The target surface covered in these nanobody models consisted mostly of loops, with short stretches of strand. It belonged to YigI, a medium/long-chain acyl-CoA thioesterase from Rhodobacterales.

Target sequence: MTFKTHGDYATRARASFARQAMMTTLGAQIADVAPGQVRLTLPFNPDLTQQHGFMHAGAITSVLDTAAGFAAYTLMPEDAAVLTVELKSSLLRPAAGVRFHITGQVVKPGRTIIFTEATAMAEDGQGVHTEIARLSASMMVVQGRAFRG

Starting nanobody: QVQLQESGGGLVQAGGSLRLSCATSTHLSNILLMAWFRQAPGKEREFVAVLLVLPNISDYANSVKNRFTISRDNAKNTVYLQMNSLKPEDTAVYYCAARTLNGPRGGRYDFDNWGQGTQVTVSS

This is the structural model for those sequences.
């Protein structure tokens, strides 16, 4: 699928991602940016675990939301901002891994609303990847004077 | 405060095996991470292996993958490092380390308790 982009979408996406303090707190990093697709990595962090030592579902969901939102952002005009309208995450397996790989992608582009999805894979100490979560989300294209990115 | 006691070090021929033990003064359910580090003379302490205790997931330095295995015995509150196919470059003092539930925050692999170390010497 070929998506239309605006200017240097990748530099804008990386700059906007870098301003998100939540991703810094979680330790999430961009692995790849392409039109309509963003891949993130997230290391295991014992401070972000639930009571059984798995990464908390909230931490995983936050990174899924970010991957989907920035996937949509790569297709937005240069002066736009991305805001999540709704999301649903399905937590399929415990988040058991030493690092996690999250891919967000656009399902349907649009001028006002962009439909997205994201998946999370857990990598164990042997390099085996297991799907642990899925997200679907609707992202709003916001244009105006208040904020951008 | 958790106390850690290593044992099982010694002299072994290249190609041989040793099992190190790290006994803890607390139930393993109170520990988030258990790890092994080593330090050869004149070198910085280096990571060897880590166990994410509750989910029972392990990870290893590339230099020891497929030769070393970290494991545990909950009944004995003990973590092990099985070291196979030992090489002279594995010669070092081996330390176990723990990150506890009540330990300091602020780092992914910050460890708040350390053992005194056990010497492993691999002869050629």
């Amino acid at each position: 699928m070929t998506f239309k982009t605006h200017g240097d979408y990748a530099t804008r996406a990386r700059a906007s991602f870098a301003r998100q303090a939540m991703m810094t707190t979680l330790g999430a990093q961009i692995a790849d940016v392409a039109p309509g697709q963003v891949r993130l990595t997230l290391p295991f962090n014992p401070d972000l675990t639930q009571q059984h030592g798995f990464m908390h579902a909230g931490a995983i969901t936050s990174v899924l939301d970010t991957a989907a939102g920035f996937a949509a952002y790569t297709l937005m005009p240069e002066d736009a901002a991305v805001l999540t309208v709704e999301l649903k995450s399905s937590l399929l397996r415990p988040a058991a891994g030493v690092r996690f790989h999250i891919t967000g992608q656009v399902v349907k582009p649009g001028r006002t609303i962009i439909f997205t999805e994201a998946t999370a894979m857990a990598e164990d100490g042997q390099g085996v990847h297991t799907e642990i979560a899925r997200l679907s989300a609707s992202m709003m294209v916001v244009q105006g004077r208040a904020f951008r990115g | 405060q958790v106390q850690l006691q290593e044992s099982g070090g010694g002299l072994v021929q290249a190609g041989g095996s040793l099992r190190l033990s790290c006994a803890t003064s607390t139930h393993l359910s109170n520990i988030l991470l258990m790890a092994w580090f080593r330090q050869a003379p004149g070198k910085e302490r280096e990571f060897v292996a880590v166990l994410l205790v509750l989910p029972n997931i392990s990870d290893y330095a590339n230099s020891v993958k497929n030769r070393f295995t970290i494991s545990r015995d909950n009944a004995k509150n003990t973590v092990y490092l099985q070291m196979n196919s030992l090489k002279p470059e594995d010669t070092a003092v081996y330390y176990c380390a723990a990150r506890t539930l009540n330990g300091p925050r602020g780092g992914r692999y910050d460890f708040d308790n350390w053992g005194q170390g056990t010497q492993v010497t691999v002869s050629s």

All structures and binding effects were computed, and would need confirming by experiment. Numbering ran sequentially along each chain, without an antibody scheme. Each step was compared with its parent, the best design so far. The starting nanobody had no reliable placement on the target.

The first step, L32R in CDR1 with L52Y in CDR2, was predicted to weaken binding. It traded two leucines for a charged and an aromatic side chain, but neither design docked clearly enough to show why this mattered.

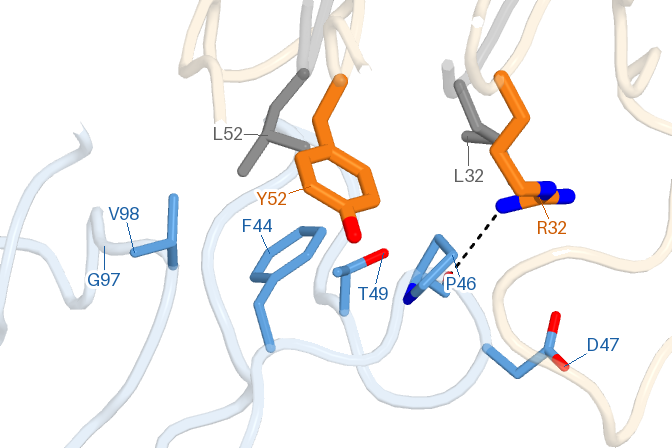
L52Y and L32R are shown with old side chains in gray, new ones in orange, and target F44, P46, D47 and V98 in blue. Each close-up shows one of several predicted models, with close polar atoms joined by dashes; the description keeps to bonds found in a majority of the models.

A variant pairing L32M with R105P in CDR3 was computed to bind less well than the parent. Methionine kept position 32 hydrophobic, while proline removed a charge and restricted the backbone. The placement remained uncertain.

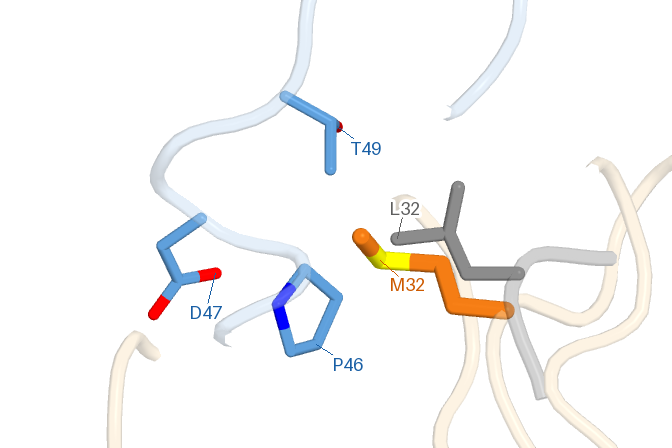
L32M is shown with target P46, D47 and T49.

Against the parent, L32M and R105P together with P55L in CDR2 likely lost on predicted binding. Replacing the rigid CDR2 proline with leucine did not give the nanobody a defined site.

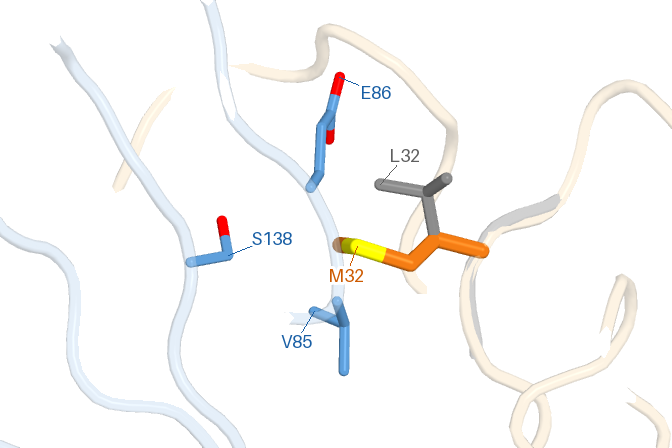
L32M is shown with target V85, E86 and S138, the parent overlaid on the variant's pose.

The modelled effect of L33I, D59L and R99K, one swap in each CDR, was weaker binding. Two swaps were conservative and D59L removed an acid, but there were no dependable contacts to interpret.

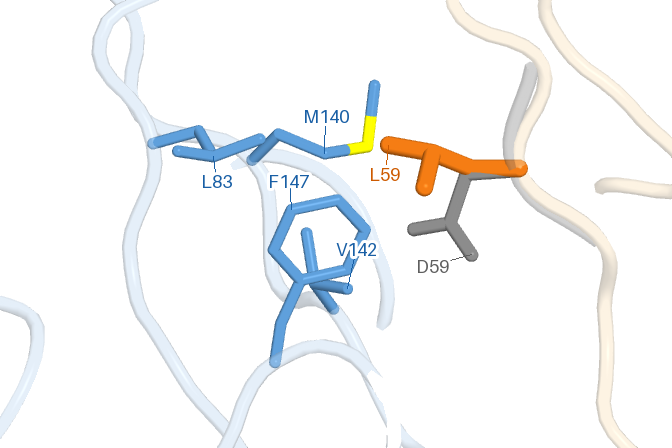
D59L is shown with target L83, M140, V142 and F147, the parent overlaid on the variant's pose.

Compared with the parent, the L54S, D59F and R105Y variant was inferior in predicted binding. A smaller residue at CDR2 position 54 and aromatic rings in place of two charges still left the docking unresolved.

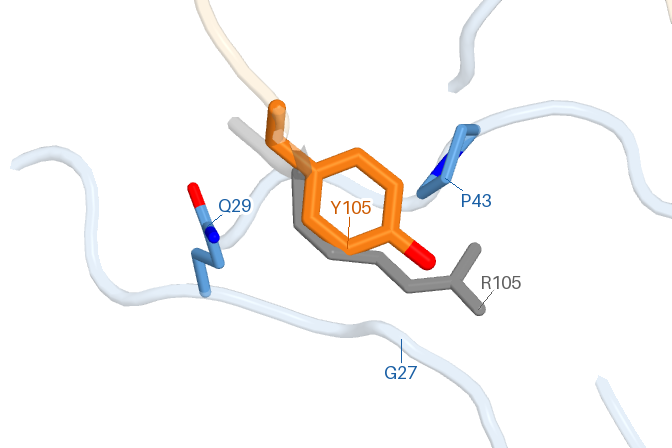
R105Y is shown with target G27, Q29 and P43, the parent overlaid on the variant's pose.

P55L with R105P likely lost to the parent on computed binding. Again no trustworthy contacts explained the result, and the starting sequence remained the parent.

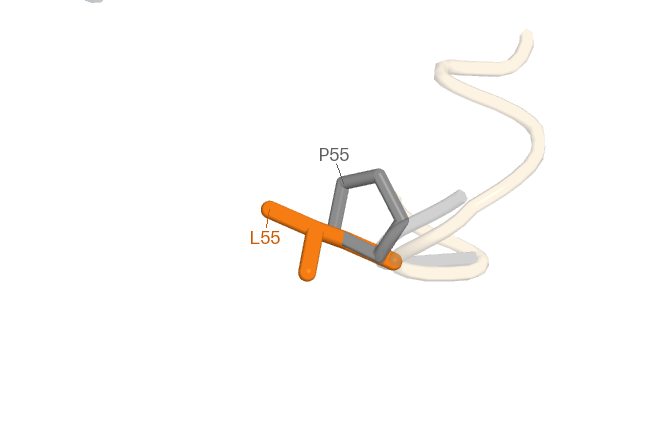
P55L is shown with the parent overlaid on the variant's pose.

L54G and I57L, both in CDR2, were predicted to strengthen binding and were carried forward. The nanobody now took a defined position, with L57 packed against target A96, G97 and D124, and G54 grazing target H52, G53 and F54. Removing the side chain at 54 may have let the loops approach, and leucine may have fitted the small target residues better than beta-branched isoleucine. Neither swap was tested alone.

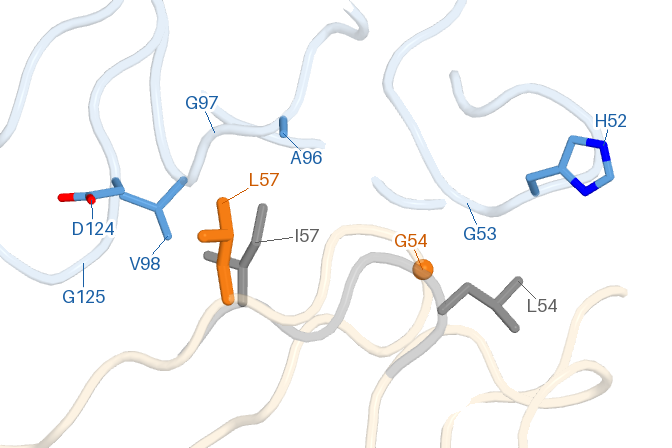
I57L and L54G are shown with target H52, G53, A96, G97 and D124.

The G54E and R105K variant was far inferior to this parent in modelled binding. G54 had lain against the target's H52–F54 loop and R105 against target D47, whereas the variant had no clear placement. Glutamate may have crowded that loop, although the lysine could also have contributed.

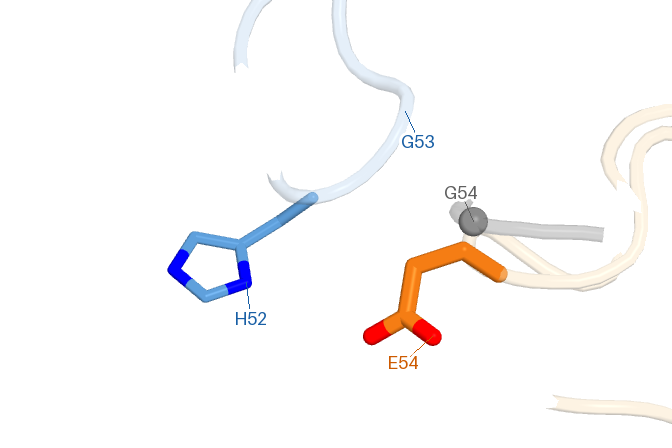
G54E is shown with target H52 and G53.

Against the parent, L32M with S58A in CDR2 likely won on predicted binding, and both were kept. M32 rested on target P46 as leucine had, while A58 retained a light touch on target G125 and added one on V98. Elsewhere, binder P55 gained packing with target G53, and binder L57 lost it with target D124. A subtle reseating may explain the gain, which could not be assigned to either swap.

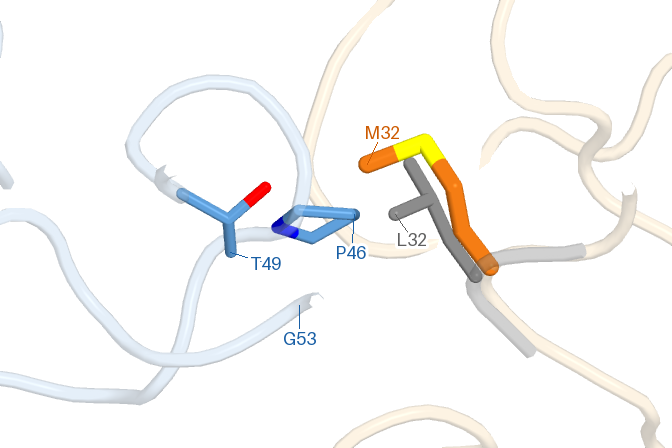
L32M is shown with target P46, T49 and G53.

On this parent, P55L and R105P were predicted to weaken binding greatly. P55 had sat against target G53, F54 and A96, and R105 had formed a salt bridge with target D47. With both replaced, the nanobody could no longer be placed reliably.

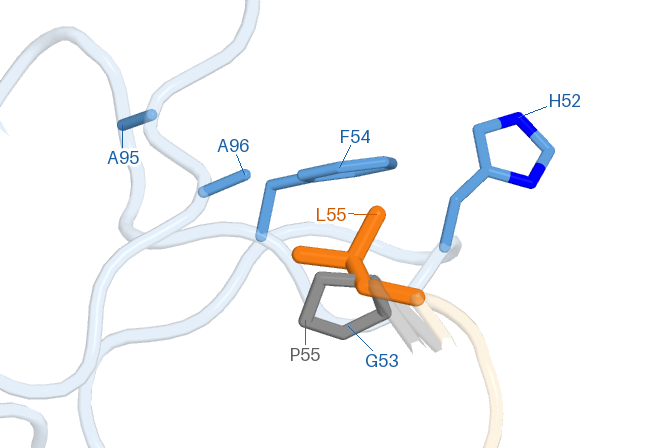
P55L is shown on the parent's pose with target G53, F54 and A96.

A variant combining P55L and R105P with D110Y in CDR3 was superior to the parent in computed binding, and replaced it. L55 packed against target F54 and A96 but no longer G53. P105 only brushed target D47, without the salt bridge, and binder K65 came near the like-charged target R99. Only D110Y distinguished this step from the last, so it accounted for the reversal, yet neither D110 nor Y110 held a steady target contact. It may have acted indirectly, through CDR3 shape or charge.

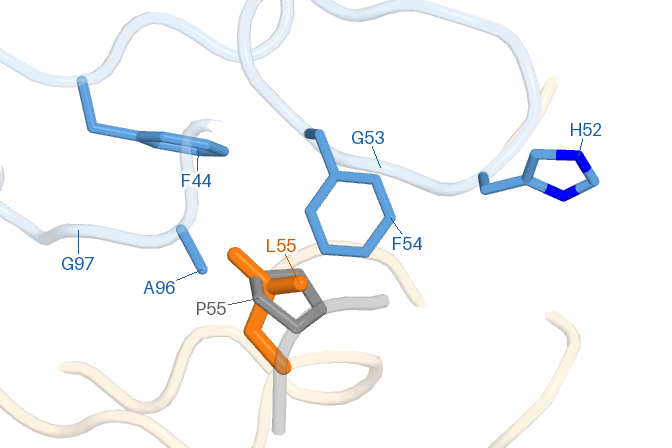
P55L is shown with target F44, G53, F54 and A96.

L52F, L57I and R99W together likely lost heavily on predicted binding. In the parent, L52 packed against target F44 and V98, and L57 against target A96, G97 and D124. Binder R99 lay on target P46 and formed a salt bridge with D47. The variant lacked a settled position, perhaps because tryptophan could not pair with the acid, or because the reshaped CDR2 side chains fitted poorly.

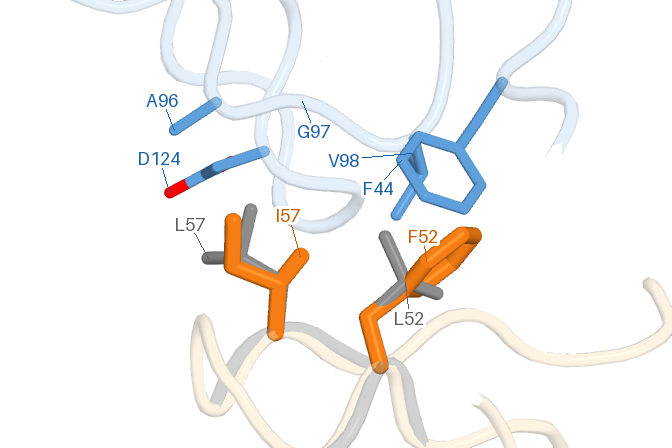
L52F and L57I are shown on the parent's pose with target F44, A96, V98 and D124.

The computed effect of L52V with G106N and G107R in CDR3 was much weaker binding. G106 had skimmed target D47 and the G107 backbone had hydrogen-bonded to it, but the variant docked uncertainly. Side chains here may have disturbed a turn suited to glycine, and valine may have been too short to reach target F44 and V98.

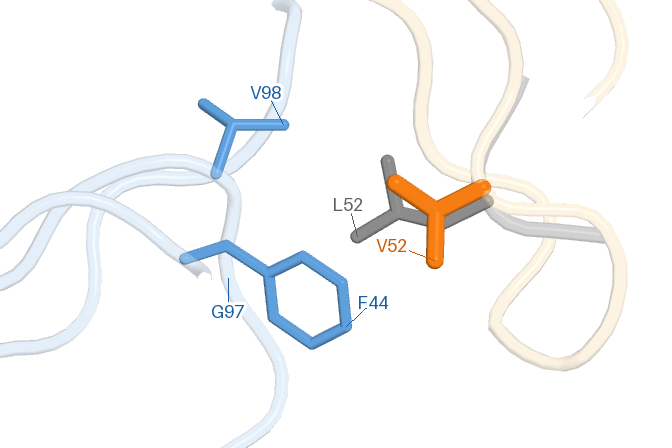
L52V is shown with target F44, G97 and V98.

Set against the parent, the L33F and G107K variant was far inferior in predicted binding. The packing of L33 on target P46 and the backbone bond from G107 to target D47 gave way to an undefined interface. This again suggested a preference for glycine at 107, though the bulkier ring at 33 was an equally possible cause.

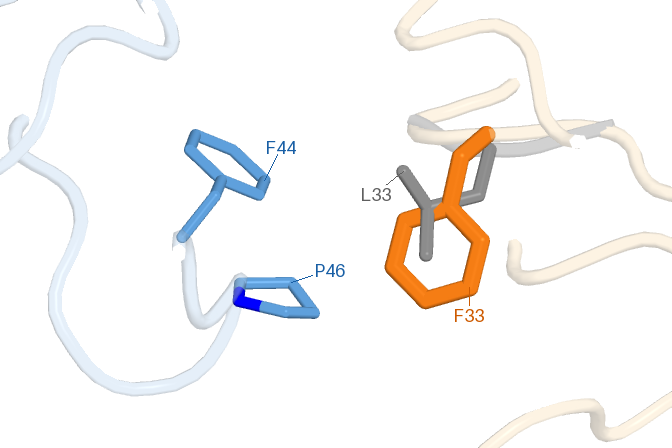
L33F is shown on the parent's pose with target F44 and P46.

L101I and G103A, both in CDR3, likely beat the parent on modelled binding and were retained. Neither position touched the target consistently before or after, so contacts did not explain the gain. Isoleucine and alanine allow less backbone freedom than the residues they replaced, and might have steadied the loop.

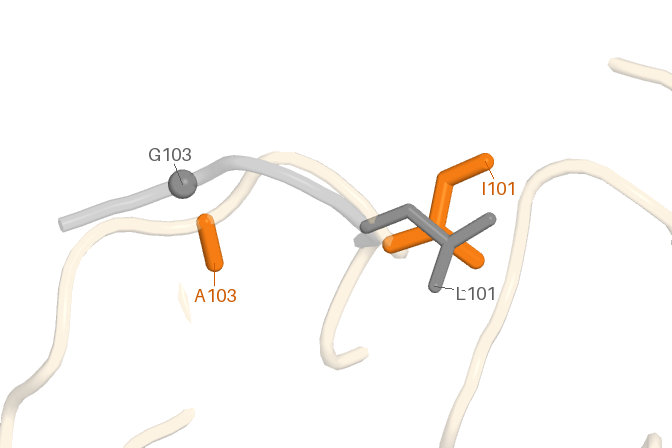
L101I and G103A are shown in close-up.

D59Y with G106L was predicted to weaken binding sharply. D59 had packed against target V98 and formed a salt bridge with target R99, while the G106 backbone by now hydrogen-bonded to target D47. The variant had no dependable placement, plausibly because it lost the charge pair, burdened the glycine turn, or both.

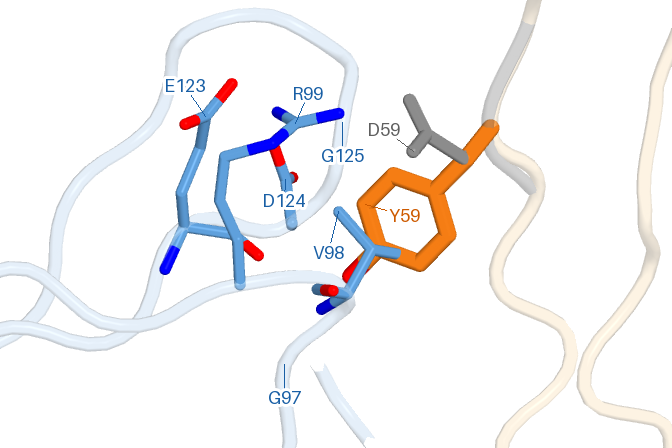
D59Y is shown on the parent's pose with target V98, R99 and D124.

The M32I and L52W variant was computed to bind far less well than the parent. M32 had lain across target P46 and T49, and L52 against target F44 and V98, but the new residues could not be placed with confidence. Isoleucine may have lacked methionine's reach, and tryptophan may have been too large.

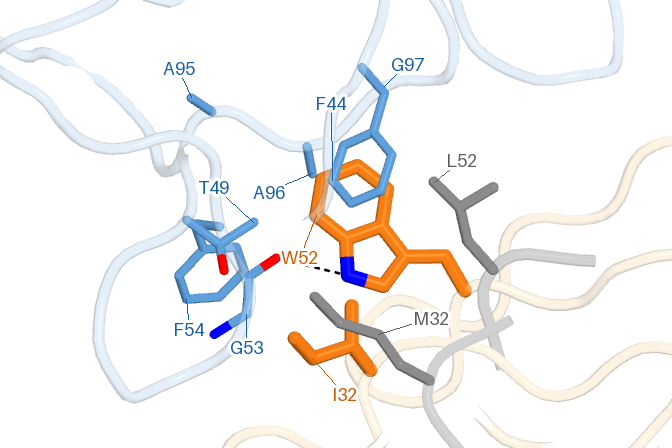
L52W and M32I are shown with target F44, T49, F54 and A96.

The best design overall carried L32M, L54G, P55L, I57L, S58A, L101I, G103A, R105P and D110Y. It was predicted to bind far better than the start, through an interface modelled with moderate confidence.

Final nanobody: QVQLQESGGGLVQAGGSLRLSCATSTHLSNIMLMAWFRQAPGKEREFVAVLLVGLNLADYANSVKNRFTISRDNAKNTVYLQMNSLKPEDTAVYYCAARTINAPPGGRYYFDNWGQGTQVTVSS

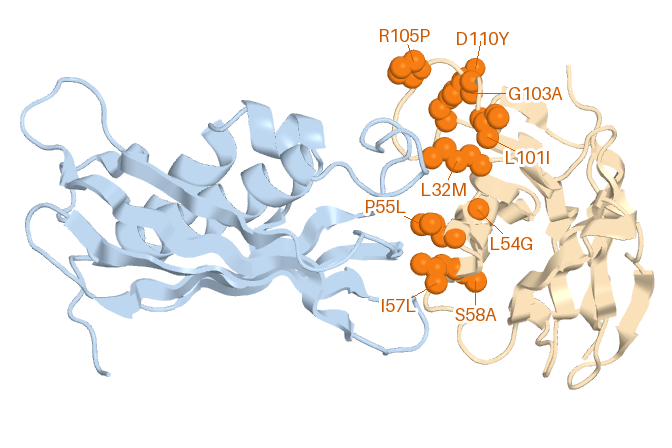
The final complex is shown with the target in pale blue, the binder in pale orange and side chains that differ from the start as orange spheres.

The predictions favored medium-sized hydrophobic side chains across CDR1 and CDR2. Binder M32 and L33 covered target P46, L52 met target F44 and V98, L55 met target F54 and A96, and L57 met target G97 and D124. Glycine was favored at binder position 54. Complementary charges accompanied this packing, with binder D59 paired to target R99 and binder R99 to target D47. In CDR3, the backbones of G106 and G107 also bonded to target D47, while R108 packed against target P43 and N45 and hydrogen-bonded to the F44 backbone.

The predictions disfavored variants with aromatics or valine at binder position 52, glutamate at 54, side chains at 106 or 107, or no charge at 59 or 99, although each of these came with other swaps. P55L with R105P was favored only alongside D110Y, so residues without a steady target contact also merited attention.